The target is an Immunity protein 30 domain-containing protein from Enterobacterales.

Target sequence: MDIRHQYNEALNKLEEHVNDGLRDLINIYCVAIDSFENDIVDSIALYVIDMGNKDTCRYLEEILSVKEDPYLVKEFNEWIKEIKKKN

Starting nanobody, numbered sequentially along the chain: EVQLVESGGGLVQPGGSLRLSCAASGFTFRFYIMSWVRQAPGKGLEWVATISPRGSLTYYVDSVKGRFTISRDNAKKSLYLQMNSLRAEDTAVYYCARLPGGSRYYSGEINIEHRGQGTLVTVSS

Here is the predicted structure of the unmutated complex.
């Protein structure tokens, strides 16, 4: 199943289970950051910051506890900061 | 079926203002990134502005920053573009768009599969 299909499925999930949808989008971001699906990568960041909550921050922190990619670490820390400002 | 209906265009003098509206139906509007794009006569599509689903994030092409404001009303399933200090170069057909993949301000692969018929804005001097 390609990244664009997975992305569309995650968006559908947002409508019913926002936390599950956001977690799926975050997982897709981790896989897609080096792909030519730049529109997906950019839109995921926007969805996560806009719709994120305490569950979202907890999930990002879980990923940060095991991921060492400097780009992901920088991005997810910025996302957590922005989500907390709005909540 | 996804439907987007733009309105509010017209003829206006330079320095004037217009407010564009977009009525959405056939999808759960509040969960989608929404954009305004425009097409000047004989030109390609240009991205203008993007707004996040809850409205907390907005982005604009540099040429309209400070003059245009994108907003949304999720209860009314409506998207808006307030256009102030209009210039001749703003003359275009304006489209409300639900962008596949959510491209916020990159124009390289704007695919407007879900857009309305557009509303014409003419700025004449």
């Amino acid at each position: 199943m390609d990244i664009r299909h997975q992305y569309n499925e995650a968006l559908n999930k947002l409508e019913e289970h926002v936390n599950d949808g956001l977690r799926d989008l975050i997982n897709i971001y981790c896989v897609a950051i080096d792909s030519f699906e730049n529109d997906i990568v950019d839109s995921i960041a926007l969805y996560v910051i806009d719709m994120g909550n305490k569950d979202t921050c907890r999930y990002l922190e879980e990923i940060l506890s095991v991921k060492e990619d400097p780009y992901l670490v920088k991005e997810f820390n910025e996302w957590i900061k922005e989500i907390k400002k709005k909540n | 079926e996804v439907q987007l209906v733009e309105s509010g265009g017209g003829l206006v003098q330079p320095g004037g203002s217009l407010r564009l509206s977009c009525a959405a139906s056939g999808f759960t509007f509040r969960f989608y990134i929404m954009s305004w794009v425009r097409q000047a006569p004989g030109k390609g599509l240009e991205w203008v502005a993007t707004i996040s689903p809850r409205g907390s994030l907005t982005y604009y092409v540099d040429s309209v920053k400070g003059r245009f404001t994108i907003s949304r009303d999720n209860a009314k399933k409506s998207l808006y573009l307030q256009m102030n200090s209009l210039r001749a170069e703003d003359t275009a057909v304006y489209y409300c768009a639900r962008l596949p993949g959510g491209s916020r301000y990159y124009s390289g692969e704007i695919n407007i599969e879900h857009r309305g018929q557009g509303t014409l804005v003419t700025v004449s001097s």

All structures and outcomes here are computed predictions, and none rests on a binding measurement.

Round 1 tries G101E, which is predicted to be deleterious, so the starting nanobody remains the parent, the best design so far. Its Gly101, in CDR3, only grazes the target's Tyr7, Asp39 and Ser43. The variant cannot be placed reliably, but adding bulk and negative charge beside target Asp39 is a plausible cause.

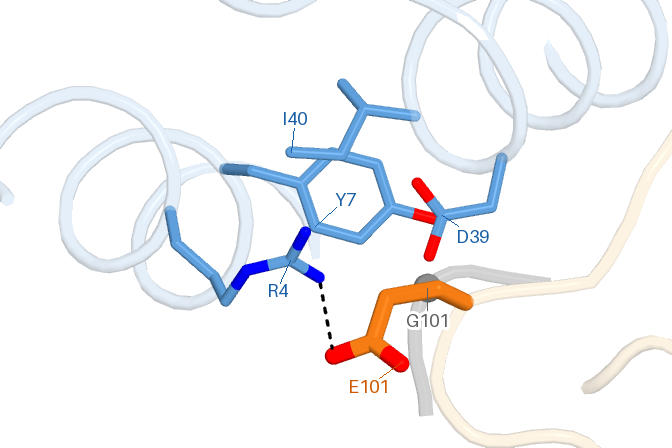
G101E near target Arg4, Tyr7, Asp39 and Ile40, with the old residue in gray, the new one in orange and the target's residues in blue. The close-ups each come from a single predicted structure, whose polar contacts are dashed; the text follows the consensus of the predictions, so the two can differ.

T28I, in round 2, is predicted to be deleterious and is dropped. The parent's Thr28, in CDR1, hydrogen-bonds to Glu15 in a target loop. There is no dependable model of the isoleucine's contacts, though a bulky, branched hydrocarbon may be a poor neighbour for that carboxylate.

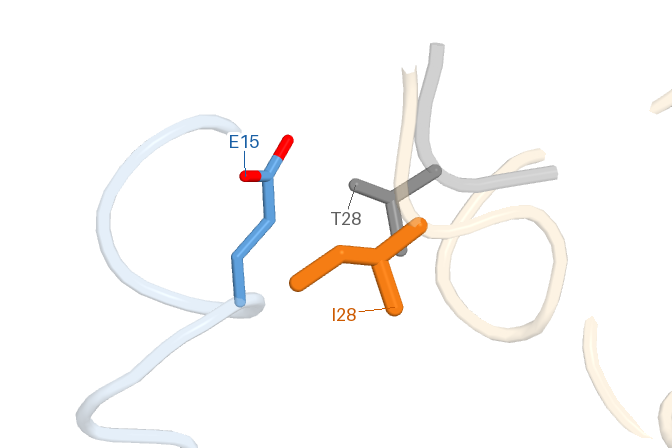
T28I beside target Glu15.

In round 3, I33M is predicted to be strongly deleterious, and the parent stays. Ile33 of CDR1 rests against the target's helical Ser43, Leu46 and Tyr47, and its backbone hydrogen-bonds to that tyrosine. The variant has no trustworthy pose. Since methionine is also hydrophobic, the result suggests that this patch is sensitive to side-chain shape.

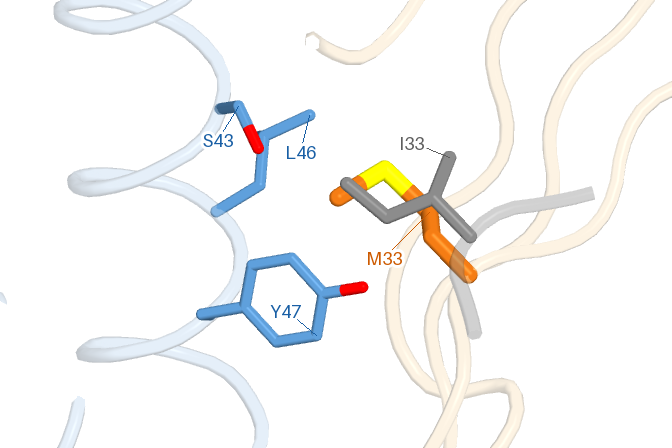
I33M among target Ser43, Leu46 and Tyr47.

Round 4 combines S52E+P100A, a pair predicted to be strongly deleterious and not kept. In the parent, Ser52 of CDR2 touches target Leu46 and Asp50 and hydrogen-bonds to the latter, while Pro100 of CDR3 just brushes target Arg4 and Asp39. The variant's placement is uncertain. Glutamate could crowd and repel target Asp50, but the effects of the two replacements cannot be separated.

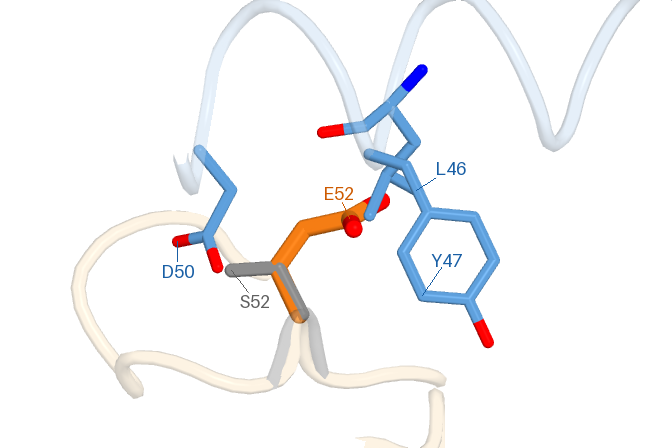
S52E near target Leu46, Tyr47 and Asp50, with the variant laid onto the parent's pose.

For I33Y+P53G in round 5, the prediction is strongly deleterious, leaving the parent in place. The binder's Ile33 and Pro53 both contact target Tyr47, and the proline also lies against target Asp50 and Met51. No reliable complex emerges for the variant. Tyrosine may be too large, and glycine gives up both the surface and the rigidity of the proline ring, so either could contribute.

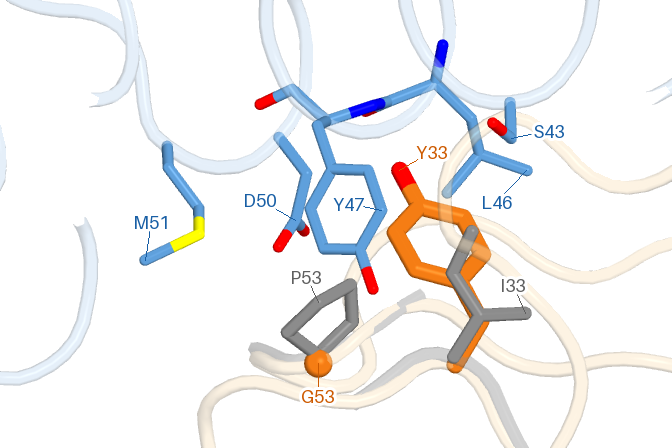
I33Y+P53G laid onto the parent's pose, with target Ser43, Leu46, Tyr47, Asp50 and Met51.

Round 6 tests I33S+P53G, which is predicted to be strongly deleterious and is discarded. The new contacts cannot be modelled with confidence. Both replacements shrink side chains that cover the target helix around Tyr47 in the parent, so lost nonpolar packing is a reasonable inference, although the share of each is unknown.

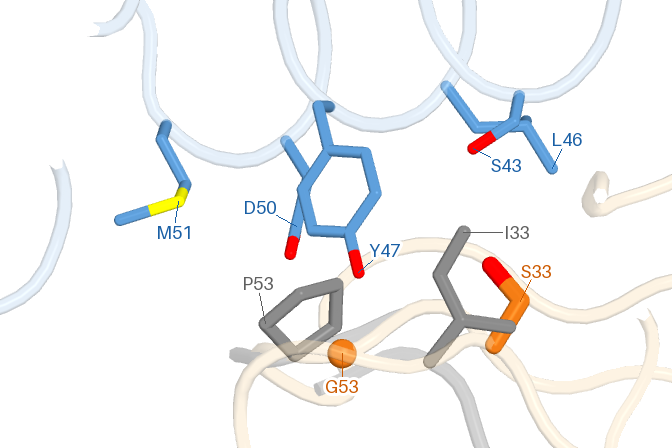
I33S+P53G facing target Ser43, Leu46, Tyr47, Asp50 and Met51.

R54A is predicted to be neutral in round 7, and the parent keeps its arginine. Arg54 of CDR2 leans on target Asp50 and Met51 and makes a backbone hydrogen bond to the aspartate. Alanine loses the packing but retains the bond, and the backbone of binder Pro100 gains one to target Ser43. The main chain appears to matter more than the side chain at position 54.

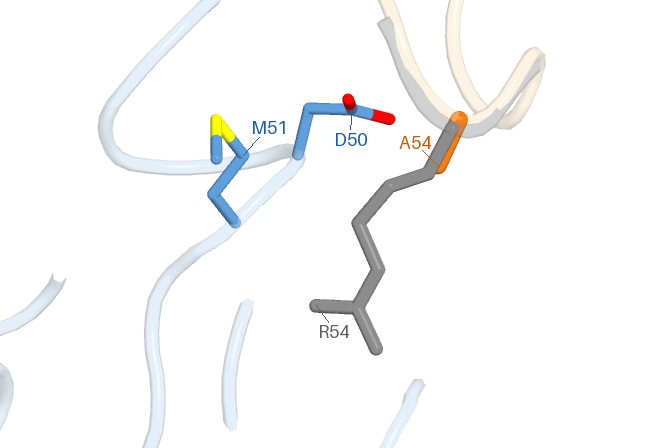
R54A next to target Asp50 and Met51.

Round 8 brings P100Y, which is predicted to be strongly beneficial and gives the new parent. Where the proline hardly reaches target Arg4 and Asp39, the tyrosine packs against target Arg4, Tyr7 and Ile40. Its broad ring probably suits this mixture of aromatic and aliphatic surface, including the arginine's long side chain, and gives CDR3 a substantial foothold.

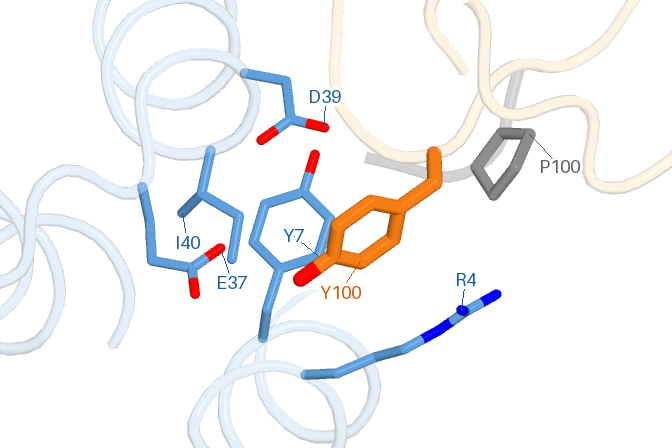
P100Y with target Arg4, Tyr7, Glu37, Asp39 and Ile40.

In round 9, G55I is predicted to be deleterious and is set aside. Glycine and isoleucine alike make only marginal contact with target Asp50. Elsewhere, the backbones of binder Gly101 and Gly102 gain hydrogen bonds, the first to target Asp39 and Ser43 and the second to target Asp42. However, binder Tyr32 loses its bond to target Glu15, and binder Pro53 no longer packs against target Asp50 and Met51. Glycine may allow a CDR2 turn that a branched residue distorts.

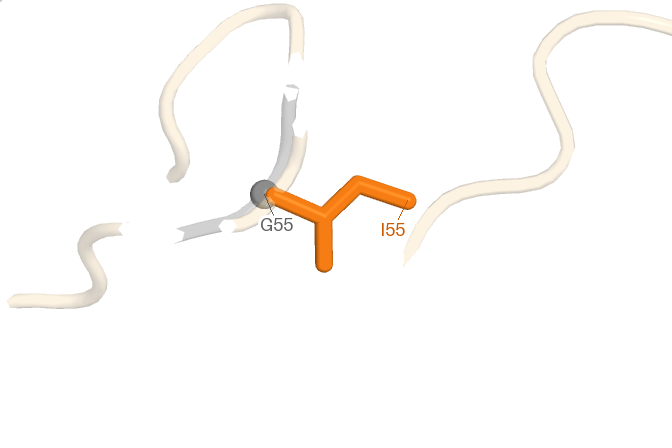
G55I, with no target residue close enough to be drawn.

T28N, in round 10, is predicted to be beneficial and joins Tyr100 in the parent. Threonine and asparagine both touch target Glu15 and hydrogen-bond to it. The amide might meet the carboxylate at a better angle, but the contacts themselves do not explain the gain.

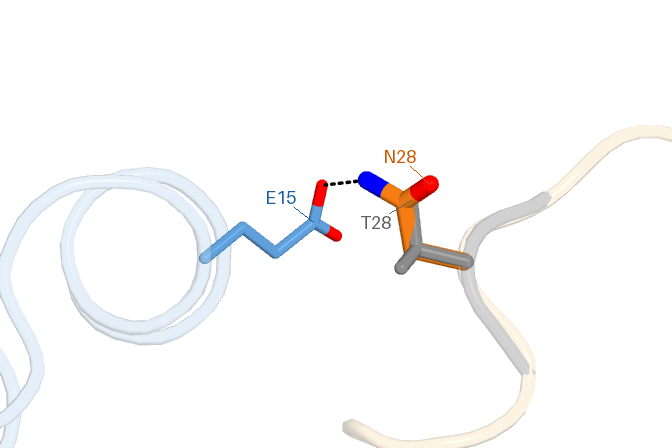
T28N beside target Glu15.

Round 11 pairs P53G+L57R, with a strongly deleterious predicted effect, and neither is kept. The parent's Pro53 covers target Tyr47, Asp50 and Met51, while its Leu57 sits on target Leu46 and Ile49. The variant finds no convincing pose. A looser CDR2, a charge placed against hydrophobic side chains, or both could be responsible.

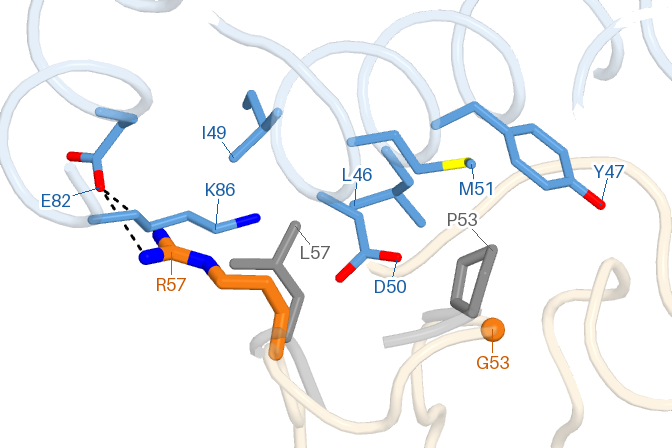
P53G+L57R near target Leu46, Tyr47, Ile49, Asp50 and Met51.

With Y100G in round 12, the predicted effect is deleterious, so the tyrosine stays. Glycine makes a backbone hydrogen bond to target Arg4 but gives up the ring's packing against target Arg4, Tyr7 and Ile40. That bond apparently does not make up for the lost surface.

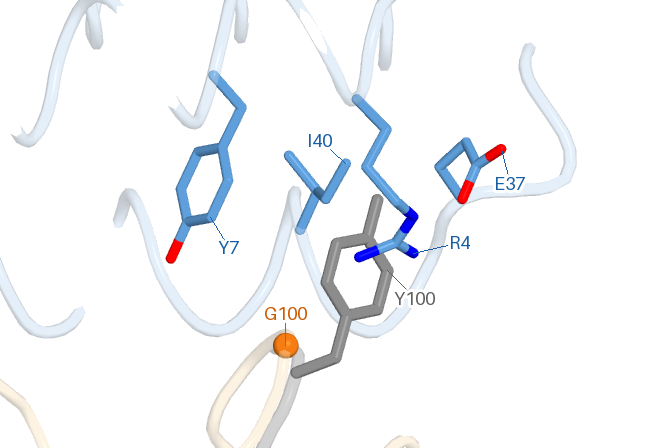
Y100G with target Arg4, Tyr7, Glu37 and Ile40.

Round 13 tries N28P+F31I, which is predicted to be beneficial, and both replacements pass into the parent. Binder Pro28 still touches target Glu15, without the asparagine's hydrogen bond. Binder Ile31 keeps the phenylalanine's contacts with target Leu14 and Glu15 but not with Met51, and binder Tyr32 also loses its bond to target Glu15. These losses do not account for an improvement. Proline may help hold CDR1 in shape, or isoleucine may fit more comfortably, but neither can be credited alone.

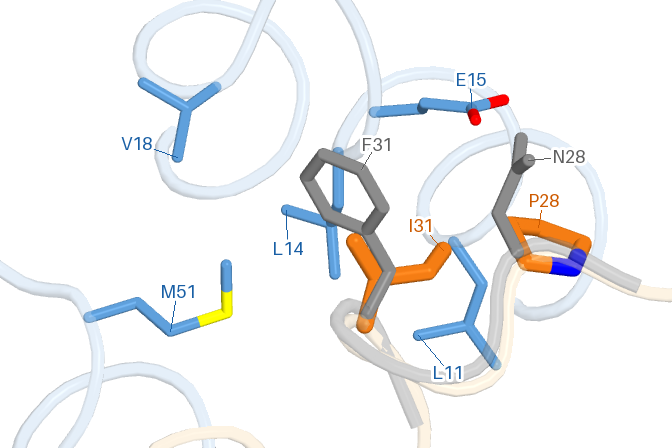
N28P+F31I near target Leu11, Leu14, Glu15, Val18 and Met51.

Y32F+G102S is predicted to be deleterious in round 14 and is not carried forward. The parent's Tyr32 lightly brushes target Leu11, Asn12 and Tyr47, whereas phenylalanine brushes only Tyr47. Its Gly102 skims target Asp39, Asp42 and Ser43, and serine there forms a backbone-to-backbone hydrogen bond with Asp39. The contacts offer no clear cause, though the missing hydroxyl or reduced freedom in CDR3 might matter.

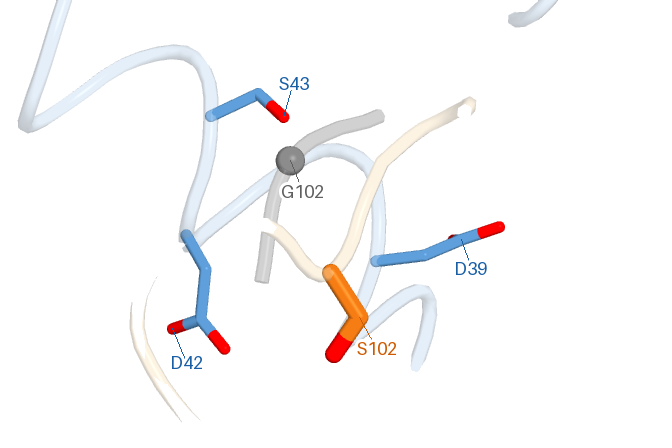
G102S beside target Asp39, Asp42 and Ser43.

In round 15, S56Q+L57P is predicted to be strongly deleterious, and the parent stands. Binder Ser56 hydrogen-bonds to target Asp50 through both side chain and backbone, while glutamine instead makes a backbone bond to target Lys86. Proline at 57 retains the leucine's contact with target Ile49 but not Leu46, and binder Pro53 loses its packing against target Met51. Together the replacements seem to disturb both the polar and the hydrophobic hold of CDR2.

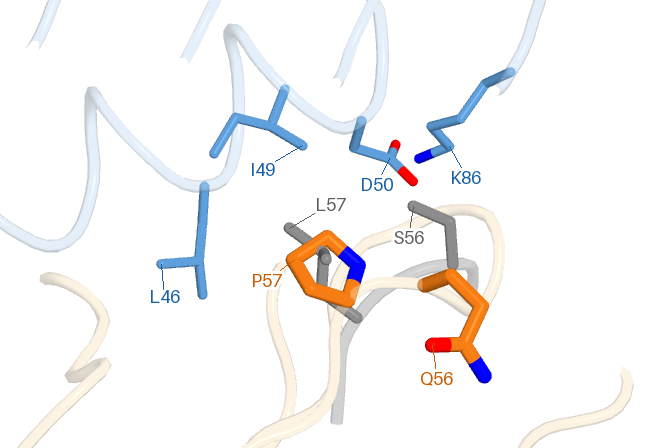
S56Q+L57P with target Leu46, Ile49, Asp50 and Lys86.

Round 16 tests S52R, a replacement predicted to be strongly deleterious and rejected. The parent's Ser52 nestles against target Asp50 and hydrogen-bonds to it, while the variant cannot be positioned reliably. Arginine might seem a natural partner for aspartate. Yet variants with a long side chain of either charge here both fare badly, which points to a shortage of room.

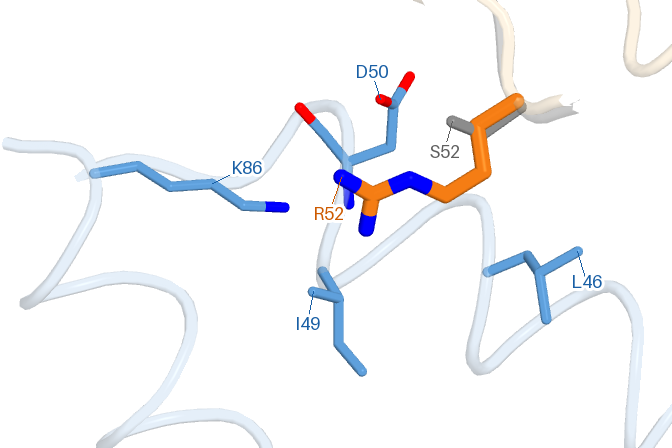
S52R laid onto the parent's pose, near target Leu46, Ile49, Asp50 and Lys86.

For I33P+P53G in round 17, the prediction is deleterious, and the parent is unchanged. Proline at 33 keeps the isoleucine's packing against target Leu46 and Tyr47 but loses Ser43. It has no amide hydrogen, and the backbone bond to target Tyr47 goes too. Glycine at 53 trades packing against target Tyr47, Asp50 and Met51 for a backbone bond to Asp50. New hydrogen bonds from binder Arg54 to the backbone of target Met51, and from binder Tyr100 to target Arg4, appear not to compensate.

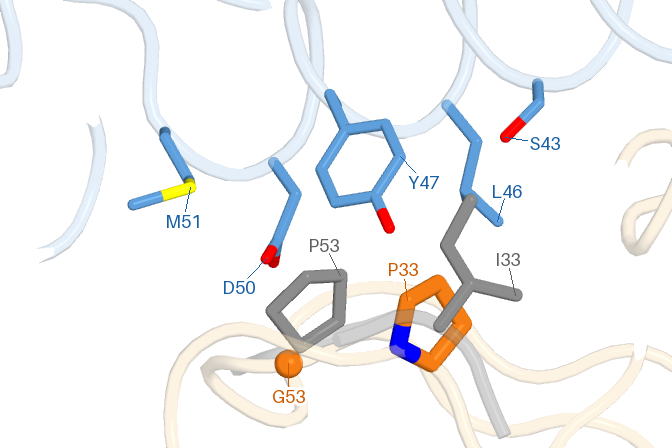
I33P+P53G among target Ser43, Leu46, Tyr47, Asp50 and Met51.

Y100K, in round 18, is predicted to be deleterious and is dropped. In this parent, Tyr100 lies against target Arg4, Tyr7, Asp39 and Ile40. Lysine offers only a backbone hydrogen bond to that arginine, and binder Ile33 loses its backbone bond to target Tyr47. A flexible, charged chain seems a poor substitute for the flat ring, even with an aspartate nearby.

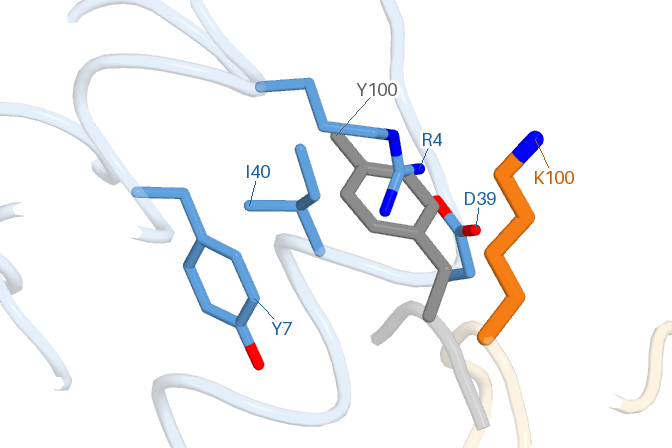
Y100K with target Arg4, Tyr7, Asp39 and Ile40.

Round 19 makes Y105K, which is predicted to be neutral, so the parent is retained. Either residue at this CDR3 position scarcely meets target Asp42, although in the variant binder Tyr32 gains packing against target Leu11. The position probably lies too far toward the edge of the interface for this exchange to matter.

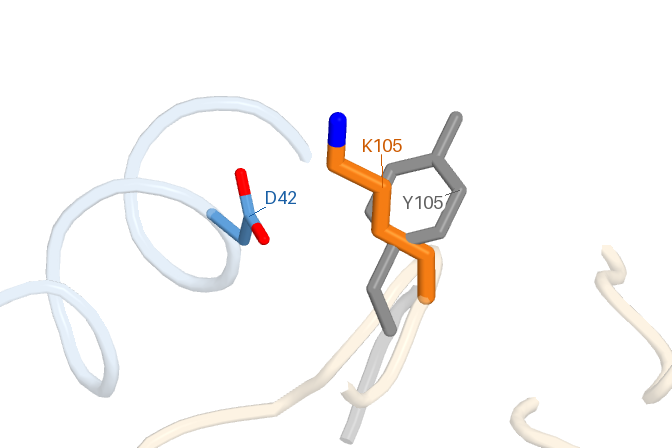
Y105K near target Asp42.

The best design overall is the parent from round 13, which carries T28P+F31I+P100Y relative to the start. Together these replacements are predicted to be strongly beneficial, and the interface is modelled with confidence.

Final sequence: EVQLVESGGGLVQPGGSLRLSCAASGFPFRIYIMSWVRQAPGKGLEWVATISPRGSLTYYVDSVKGRFTISRDNAKKSLYLQMNSLRAEDTAVYYCARLYGGSRYYSGEINIEHRGQGTLVTVSS

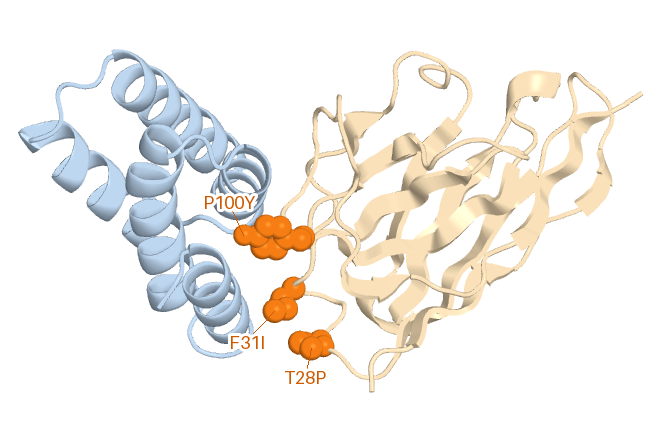
The whole final complex, with the target in pale blue, the binder in pale orange and the side chains of T28P+F31I+P100Y as orange spheres.

The predictions favor a binder that covers the target's helical stretch from Ser43 to Met51 with closely fitting nonpolar side chains. Binder Ile33 and Pro53 meet target Tyr47, binder Leu57 spans target Leu46 and Ile49, and binder Tyr59 and Arg104 add contact with that leucine. Target Asp50 is best served by small hydrogen-bond donors, the binder's Ser52 and Ser56, supported by the backbone at 54 and 56.

An aromatic ring at binder position 100 gives the largest predicted gain, with tyrosine lying against target Arg4, Tyr7, Asp39 and Ile40 and outperforming proline, glycine and lysine. Near target Leu14 and Glu15, the favored binder combination is Pro28 with Ile31, which does without a hydrogen bond to the glutamate. Alanine at binder position 54 and lysine at 105 are tolerated without benefit.

On the binder, the predictions argue against long charged residues at 52, departures from isoleucine at 33, isoleucine at 28, and bulky replacements for Gly55 or Gly101. Every variant that replaces its Pro53, Ser56 or Leu57 also fares worse, as does Y32F+G102S, although those positions are tested only in pairs.